Designing a minibinder against a bacterial DUF1330 domain-containing protein

This site on a bacterial DUF1330 domain-containing protein posed a problem of mixed chemistry. Its helices and loops placed acidic side chains, which are costly to remove from water, among nonpolar proline, leucine and phenylalanine residues. A 63-residue minibinder had to accommodate both on one surface.

Target sequence: MSESQKMELEALIPETLADAAKRLGGGPVVMINFLRFRDRPLYSDGFEHVKTTSRSAYYEGYASAFQQIATALNISTELIYAGSQLMTLLPKESEVWDDIVIVRYDSFADLCSIIDTPEYALQAEPHREASVVGWRFVATRSVM

Starting binder sequence: GAEIKILNALYDMFQEAIESGDEEGAKEVLEFFEKILNQEPKSERFKRVFKKFVKEFEKKFKN

Structure prediction before any mutation:
Amino acid sequence: MSESQKMELEALIPETLADAAKRLGGGPVVMINFLRFRDRPLYSDGFEHVKTTSRSAYYEGYASAFQQIATALNISTELIYAGSQLMTLLPKESEVWDDIVIVRYDSFADLCSIIDTPEYALQAEPHREASVVGWRFVATRSVM
Amino acid sequence: GAEIKILNALYDMFQEAIESGDEEGAKEVLEFFEKILNQEPKSERFKRVFKKFVKEFEKKFKN
């Protein structure tokens, strides 16, 4: 397993999120998601709300459930951008992605609160795992 | 294969108790959940959900 694949598998481990929350502090964050979709969705046995394409599993399944959890917690989220990659111009030998999704949160702690719910593990996460085979999850802050 | 169905059943029972303020009922669900964990190996998701239930119980019913 490549070092990059190991880092993907370690994303969203509770300890990693707690460490990030300490380092990032308060204030707004803009999360950049680079997504590579599975050719077909691969759901856990017994999950009832399956979608037929990976893109629909991500947007209609995962993002929808994520937003429902955010709403239940009274947490504001803002979709900044969602787009499909046309090509990578630099570097020449680069990872290939399907979509790039950019979301603003009022704080990283708000994001952690959503992820920390049982609803995330039961209702959102199965859709993401079914849809996404590659994921880069990057925290940023506006410089302008 | 049946883990997510078990988790959903436990979630439904737990949330009903939480929403009704039934501390004793919520505690019974946690004890049953823990018993299942102690009887056989479960996935990391199963373990994570248990910890999240405990956290929600403490937030709702403990000072």

All structures and effects on binding described here came from a structure prediction model, not from experiments.

In the starting design, binder helix 1 ran from the target loop at Gly46 and Phe47 to the target helix carrying Pro118, Glu119 and Leu122. Binder helix 3 also lay against that helix and paired basic side chains with target Asp116, Glu125 and Glu129. Every mutation was in the binder, and each mutant was compared with the current lead, initially the starting design.

The first mutant, Gln15→Ala with Arg45→Glu, gave a large predicted loss. Binder Gln15, in helix 1, had only grazed target Glu119, whereas Arg45, in helix 3, had formed salt bridges with target Glu125 and Glu129. The mutant could not be placed reliably on the target, plausibly because its new carboxylate was repelled by those glutamates.

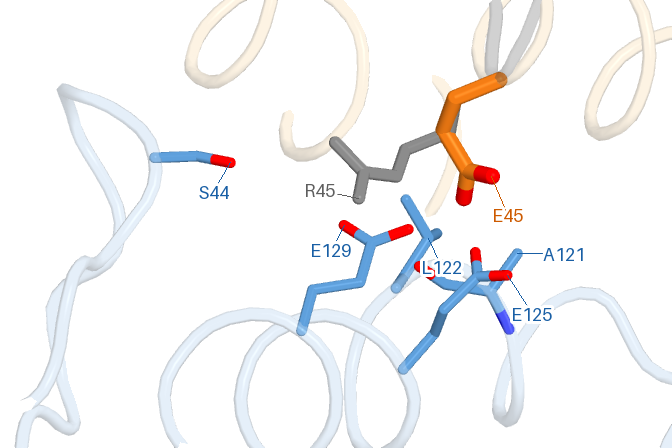
Arg45→Glu overlaid on the earlier pose near target Glu125 and Glu129, with the old side chain gray, the new one orange and target residues blue. In every panel, a dashed line is a polar contact in that particular model; a bond that most other predictions lack is treated as absent in the text.

Tyr11→Val with Arg48→His was computed to be strongly unfavorable. From helix 1, binder Tyr11 had covered target Pro118, Glu119 and Leu122 and hydrogen-bonded to Glu119, while Arg48 in helix 3 had paired with target Glu125. No dependable arrangement emerged. Valine lacks the ring and hydroxyl, and histidine is short and mostly uncharged, so either change could have been responsible.

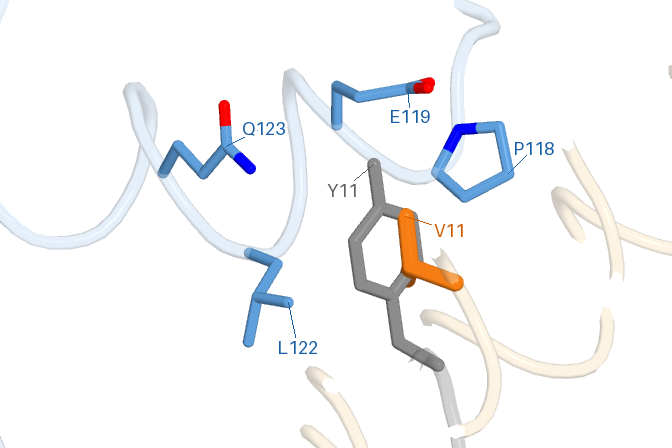
Tyr11→Val beside target Pro118, Glu119, Leu122 and Gln123.

Combining Tyr11→Lys with Lys52→Gln also produced a large predicted loss. Binder Lys52, in helix 3, had hydrogen-bonded to the backbone of target Ile115 and Thr117 and lain along Asp116, Thr117 and Pro118. The mutant's placement was uncertain. Lysine at position 11 could in principle pair with target Glu119, but it offers no flat surface to replace the ring.

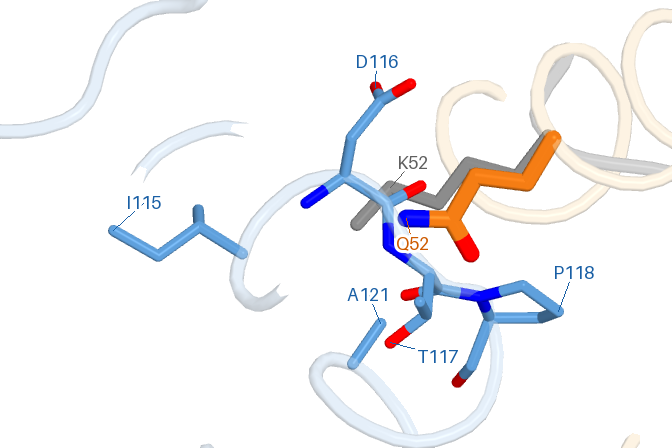
Lys52→Gln overlaid on the earlier pose near target Ile115, Asp116, Thr117 and Pro118.

Ala2→Ser with Lys52→Ile brought a predicted gain and became the current lead. In the binder's N-terminal loop, Ala2 had lacked a consistent partner, but serine hydrogen-bonded to the backbone of target Asp45. Binder Ile52 gave up the lysine's hydrogen bonds while still resting on target Thr117 and Pro118, and binder Val49 eased away from target Leu122. The benefit may have come from the added hydroxyl, a nonpolar neighbor for the proline, or both.

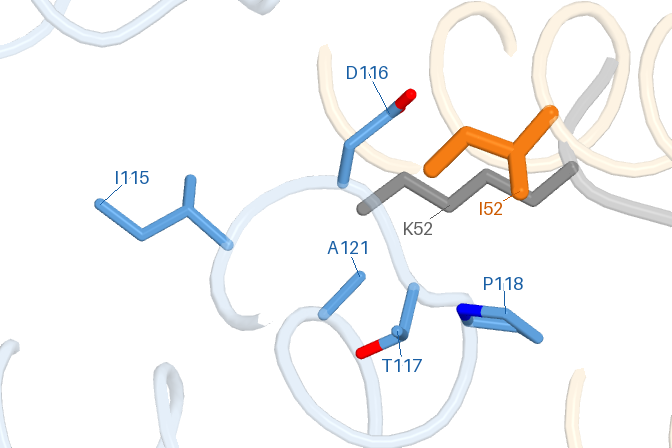
Lys52→Ile with target Ile115, Asp116, Thr117, Pro118 and Ala121.

For Ile4→Leu with Leu7→Arg, both in helix 1, the result was a large predicted loss. Binder Ile4 had sat against target Ser44 and Phe47, and Leu7 against target Leu122. The model found no convincing complex. Putting a charge into a leucine-to-leucine contact was the more drastic change and seemed the likelier cause.

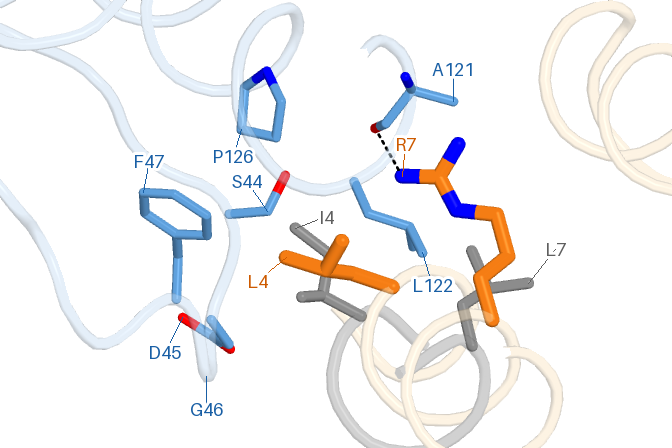
Ile4→Leu and Leu7→Arg near target Ser44, Phe47, Leu122 and Pro126.

Asn8→Ile with Ile52→Arg was computed to be unfavorable. Binder Asn8, in helix 1, had brushed target Leu122, and isoleucine there found no lasting partner. Arg52 kept contact with target Thr117 and Pro118 and added a salt bridge and a backbone hydrogen bond to Asp116, while binder Val49 returned to target Leu122. These richer contacts did not explain the loss.

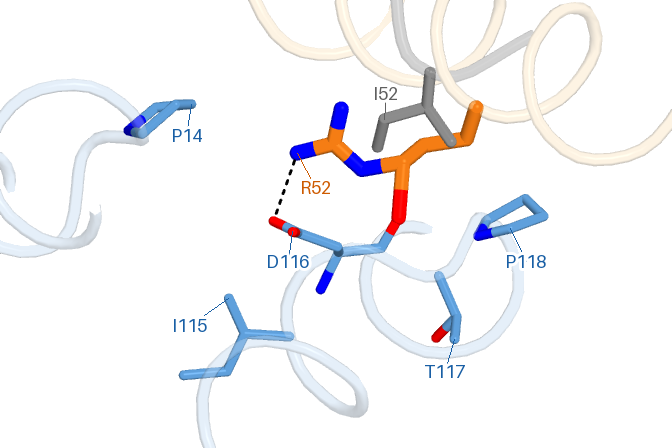
Ile52→Arg beside target Asp116, Thr117 and Pro118.

Gln15→Met with Val49→Ile led to a large predicted loss. Binder position 15 traded a faint contact with target Pro118 for one with Glu119. In helix 3, Val49 had only skimmed target Ala121 and Leu122, whereas isoleucine settled against Ala121. Binder Ile4 meanwhile lost its packing against target Phe47, suggesting that extra bulk at position 49 may have shifted the binder.

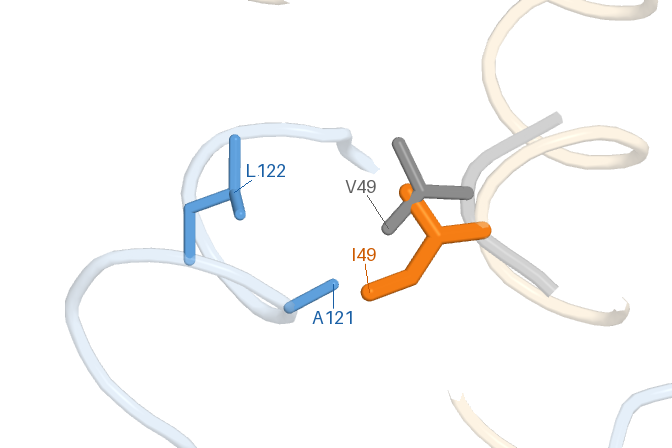
Val49→Ile next to target Ala121 and Leu122.

The mutant carrying Tyr11→Phe and Arg48→Met was computed to be highly unfavorable, and its position on the target was unresolved. Phenylalanine retained the ring but lacked the hydroxyl for bonding to target Glu119. Methionine removed the charge of binder Arg48, which had touched target Pro14 and paired with Glu125. Nonpolar bulk apparently could not replace at least one of these polar interactions.

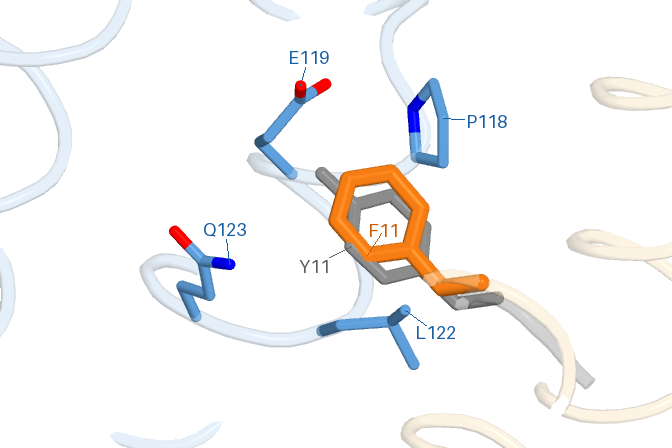
Tyr11→Phe with target Pro118, Glu119, Leu122 and Gln123.

Ile4→Gly with Arg45→Gln gave another large predicted loss, with no trustworthy complex. Glycine left no side chain to meet target Ser44 and Phe47. In the current lead, binder Arg45 had supplemented its salt bridges by leaning on target Ala121 and hydrogen-bonding to its backbone. Glutamine can donate hydrogen bonds but is shorter and neutral, so both helices may have lost support.

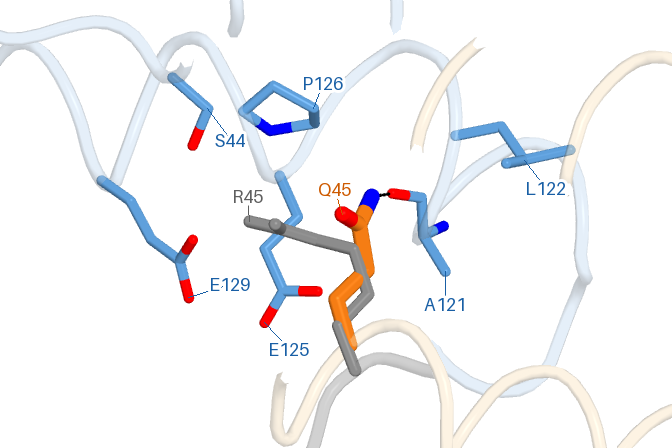
Arg45→Gln near target Ala121, Glu125 and Glu129.

Lys5→Asn and Ile52→Trp together resulted in a predicted loss. Binder Lys5, in helix 1, had lain against target Gly46, which the shorter asparagine scarcely reached. Trp52 met target Pro118 but not Thr117. Binder Phe53 also lost its packing with target Pro118, as did binder Tyr11 with target Glu119, so the bulky indole may have displaced its neighbors.

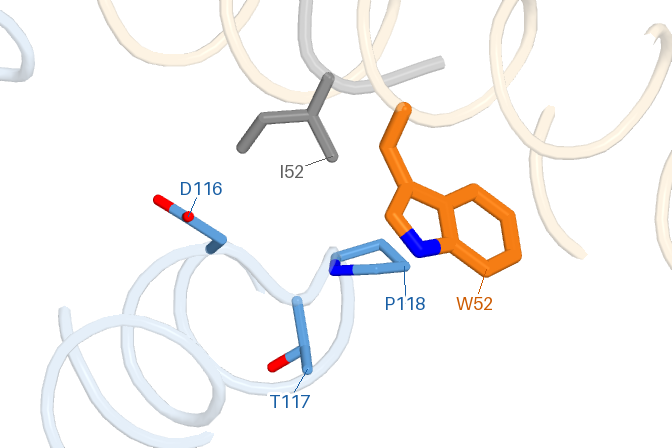
Ile52→Trp beside target Asp116, Thr117 and Pro118.

Gln15→Asn with Arg45→Met was computed to be very unfavorable. Asparagine gave up only a marginal contact with target Pro118. Binder Met45 found target Leu122, but the salt bridges to Glu125 and Glu129 and the hydrogen bond to Ala121 were gone. With acidic, neutral polar and nonpolar replacements all appearing in large losses, a long cation seemed to suit this position.

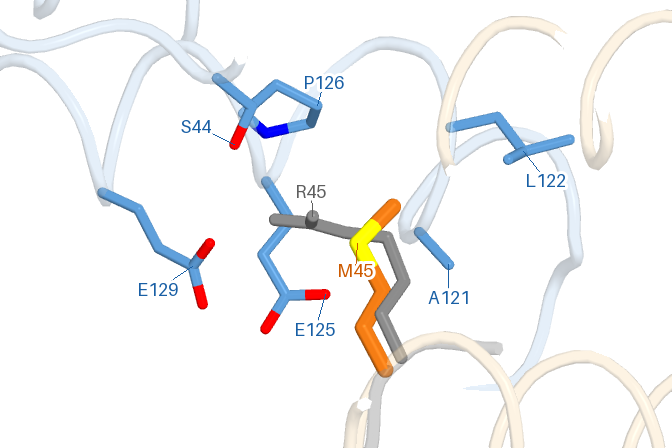
Arg45→Met among target Ala121, Leu122, Glu125 and Glu129.

Gly1→Met with Lys5→Gln was computed to be favorable, and both mutations entered the current lead. Binder residue 1 had no persistent target contact in either form. Gln5 lay against target Gly46 as lysine had, and binder Ser2 now also nestled against target Asp45. A closer fit along this loop was one possible reason, though the contacts changed little.

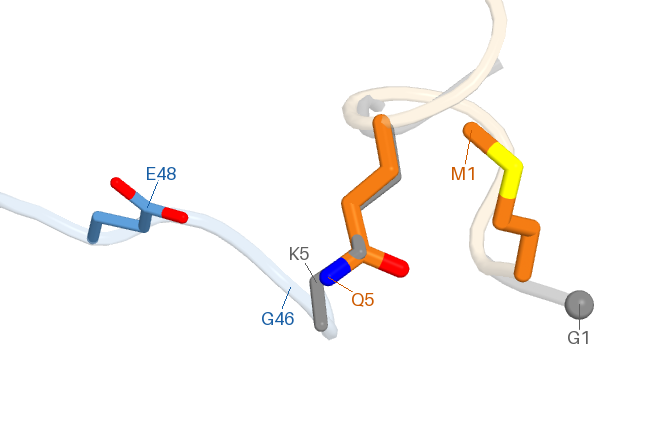
Lys5→Gln and Gly1→Met with target Gly46 and Glu48.

Ile4→Leu, this time with Lys55→Arg, yielded a predicted gain, and the pair was carried forward. Binder Leu4 kept target Phe47 and exchanged Ser44 for Pro126, a more nonpolar partner. In helix 3, Arg55 preserved the lysine's salt bridge to target Asp116 and added a hydrogen bond to its backbone. Either could have helped, and the result pointed to Leu7→Arg as the problem in the earlier Ile4→Leu mutant.

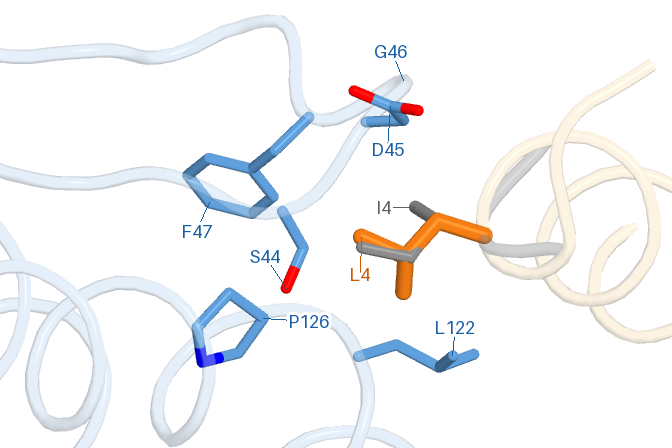
Ile4→Leu near target Ser44, Phe47 and Pro126.

With Asn8→His and Val49→Arg came a large predicted loss. Binder Asn8 had made only glancing contact with target Leu122, and Val49 with target Pro118 and Ala121. The mutant had no reliable placement. As with Val49→Ile, a lightly touching position may have had little room for anything larger, although histidine could also have contributed.

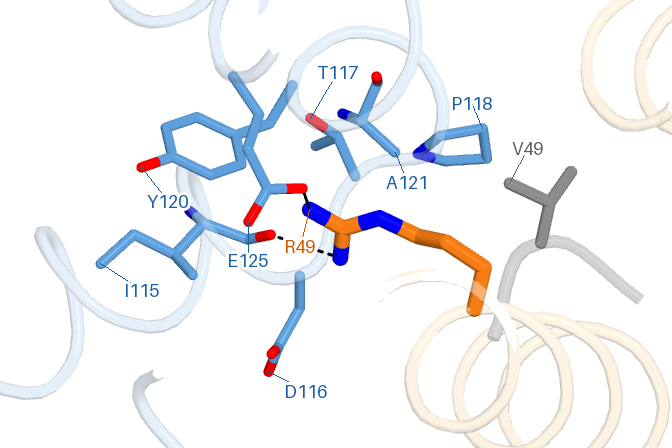
Val49→Arg with target Pro118, Tyr120, Ala121 and Glu125.

Gln15→Met with Glu56→Tyr left predicted binding essentially unchanged, and the current lead stayed. Binder Met15 again grazed target Glu119 in place of Pro118. In helix 3, Glu56 had had no regular partner, whereas tyrosine reached target Pro118. Further covering a proline already met by binder Tyr11, Ile52 and Phe53 apparently added little.

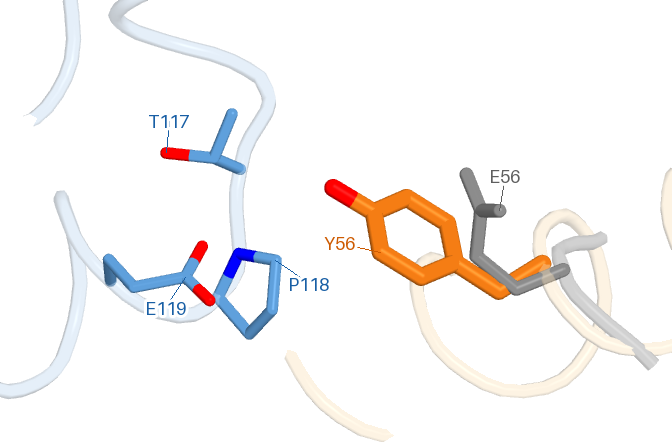
Glu56→Tyr beside target Thr117, Pro118 and Glu119.

Pairing Gln15→Met with Lys51→Arg was computed to be about neutral, and neither was kept. Met15 made the same faint contact with target Glu119, and binder position 51, in helix 3, did not engage the target with either side chain. Since methionine had now been tolerated twice, Val49→Ile was the probable source of the loss when those two were combined.

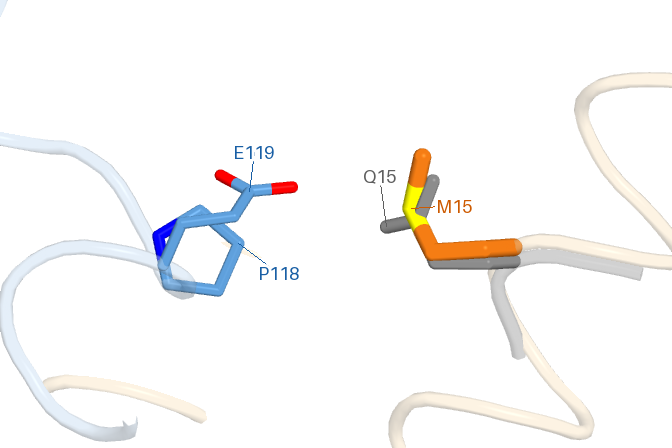
Gln15→Met near target Pro118 and Glu119.

Ser2→Asn with Ile52→His produced a large predicted loss. Binder Asn2 still touched target Asp45 but lacked serine's hydrogen bond to the backbone. His52 lay along target Asp116, Thr117 and Pro118, while binder Phe53 lost target Pro118 and binder Val49 regained target Leu122. The missing hydrogen bond could have mattered, as could a ring at position 52 crowding Phe53, echoing the tryptophan mutant.

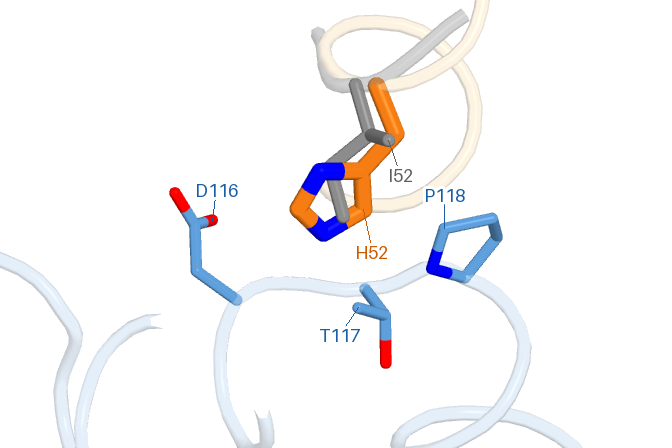
Ile52→His beside target Asp116, Thr117 and Pro118.

The best design overall carried Gly1→Met, Ala2→Ser, Ile4→Leu, Lys5→Gln, Lys52→Ile and Lys55→Arg. It showed a large predicted gain over the start, and its interface was modelled with confidence.

Final binder sequence: MSELQILNALYDMFQEAIESGDEEGAKEVLEFFEKILNQEPKSERFKRVFKIFVREFEKKFKN

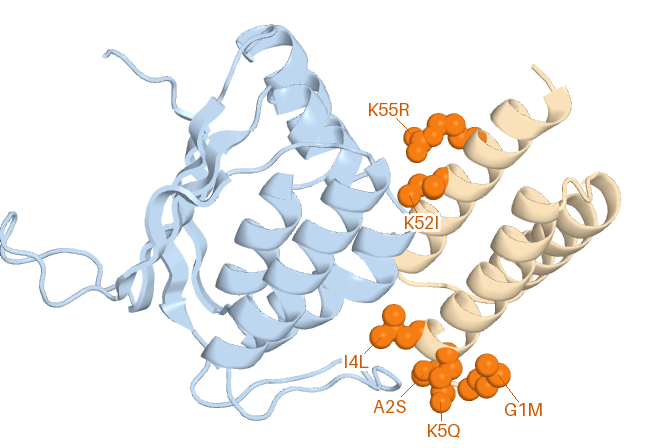
The whole final complex, with the target pale blue, the binder pale orange and side chains that differ from the start as orange spheres.

Because mutations came in pairs, preferences at single positions remained inferences. The predictions favored nonpolar cover for target Pro118 and Leu122, supplied by binder Leu7, Tyr11, Ile52 and Phe53, with the tyrosine also hydrogen-bonding to target Glu119. Around that patch they favored long cations: binder Arg45 for target Glu125 and Glu129, binder Arg48 for target Glu125, and binder Arg55 for target Asp116. Near the N-terminus they favored a small hydrogen-bonding residue, binder Ser2, at the backbone of target Asp45, an aliphatic Leu4 against target Phe47 and Pro126, and a Gln5 long enough to reach target Gly46.

The predictions argued against removing the positive charge at binder positions 45 or 48, replacing Tyr11, placing a charge at position 7, stripping the side chain from position 4, enlarging Val49, or putting arginine or an aromatic ring at position 52. Extra contacts alone were a poor guide, and the favored designs were those that kept the nonpolar center and its surrounding salt bridges intact.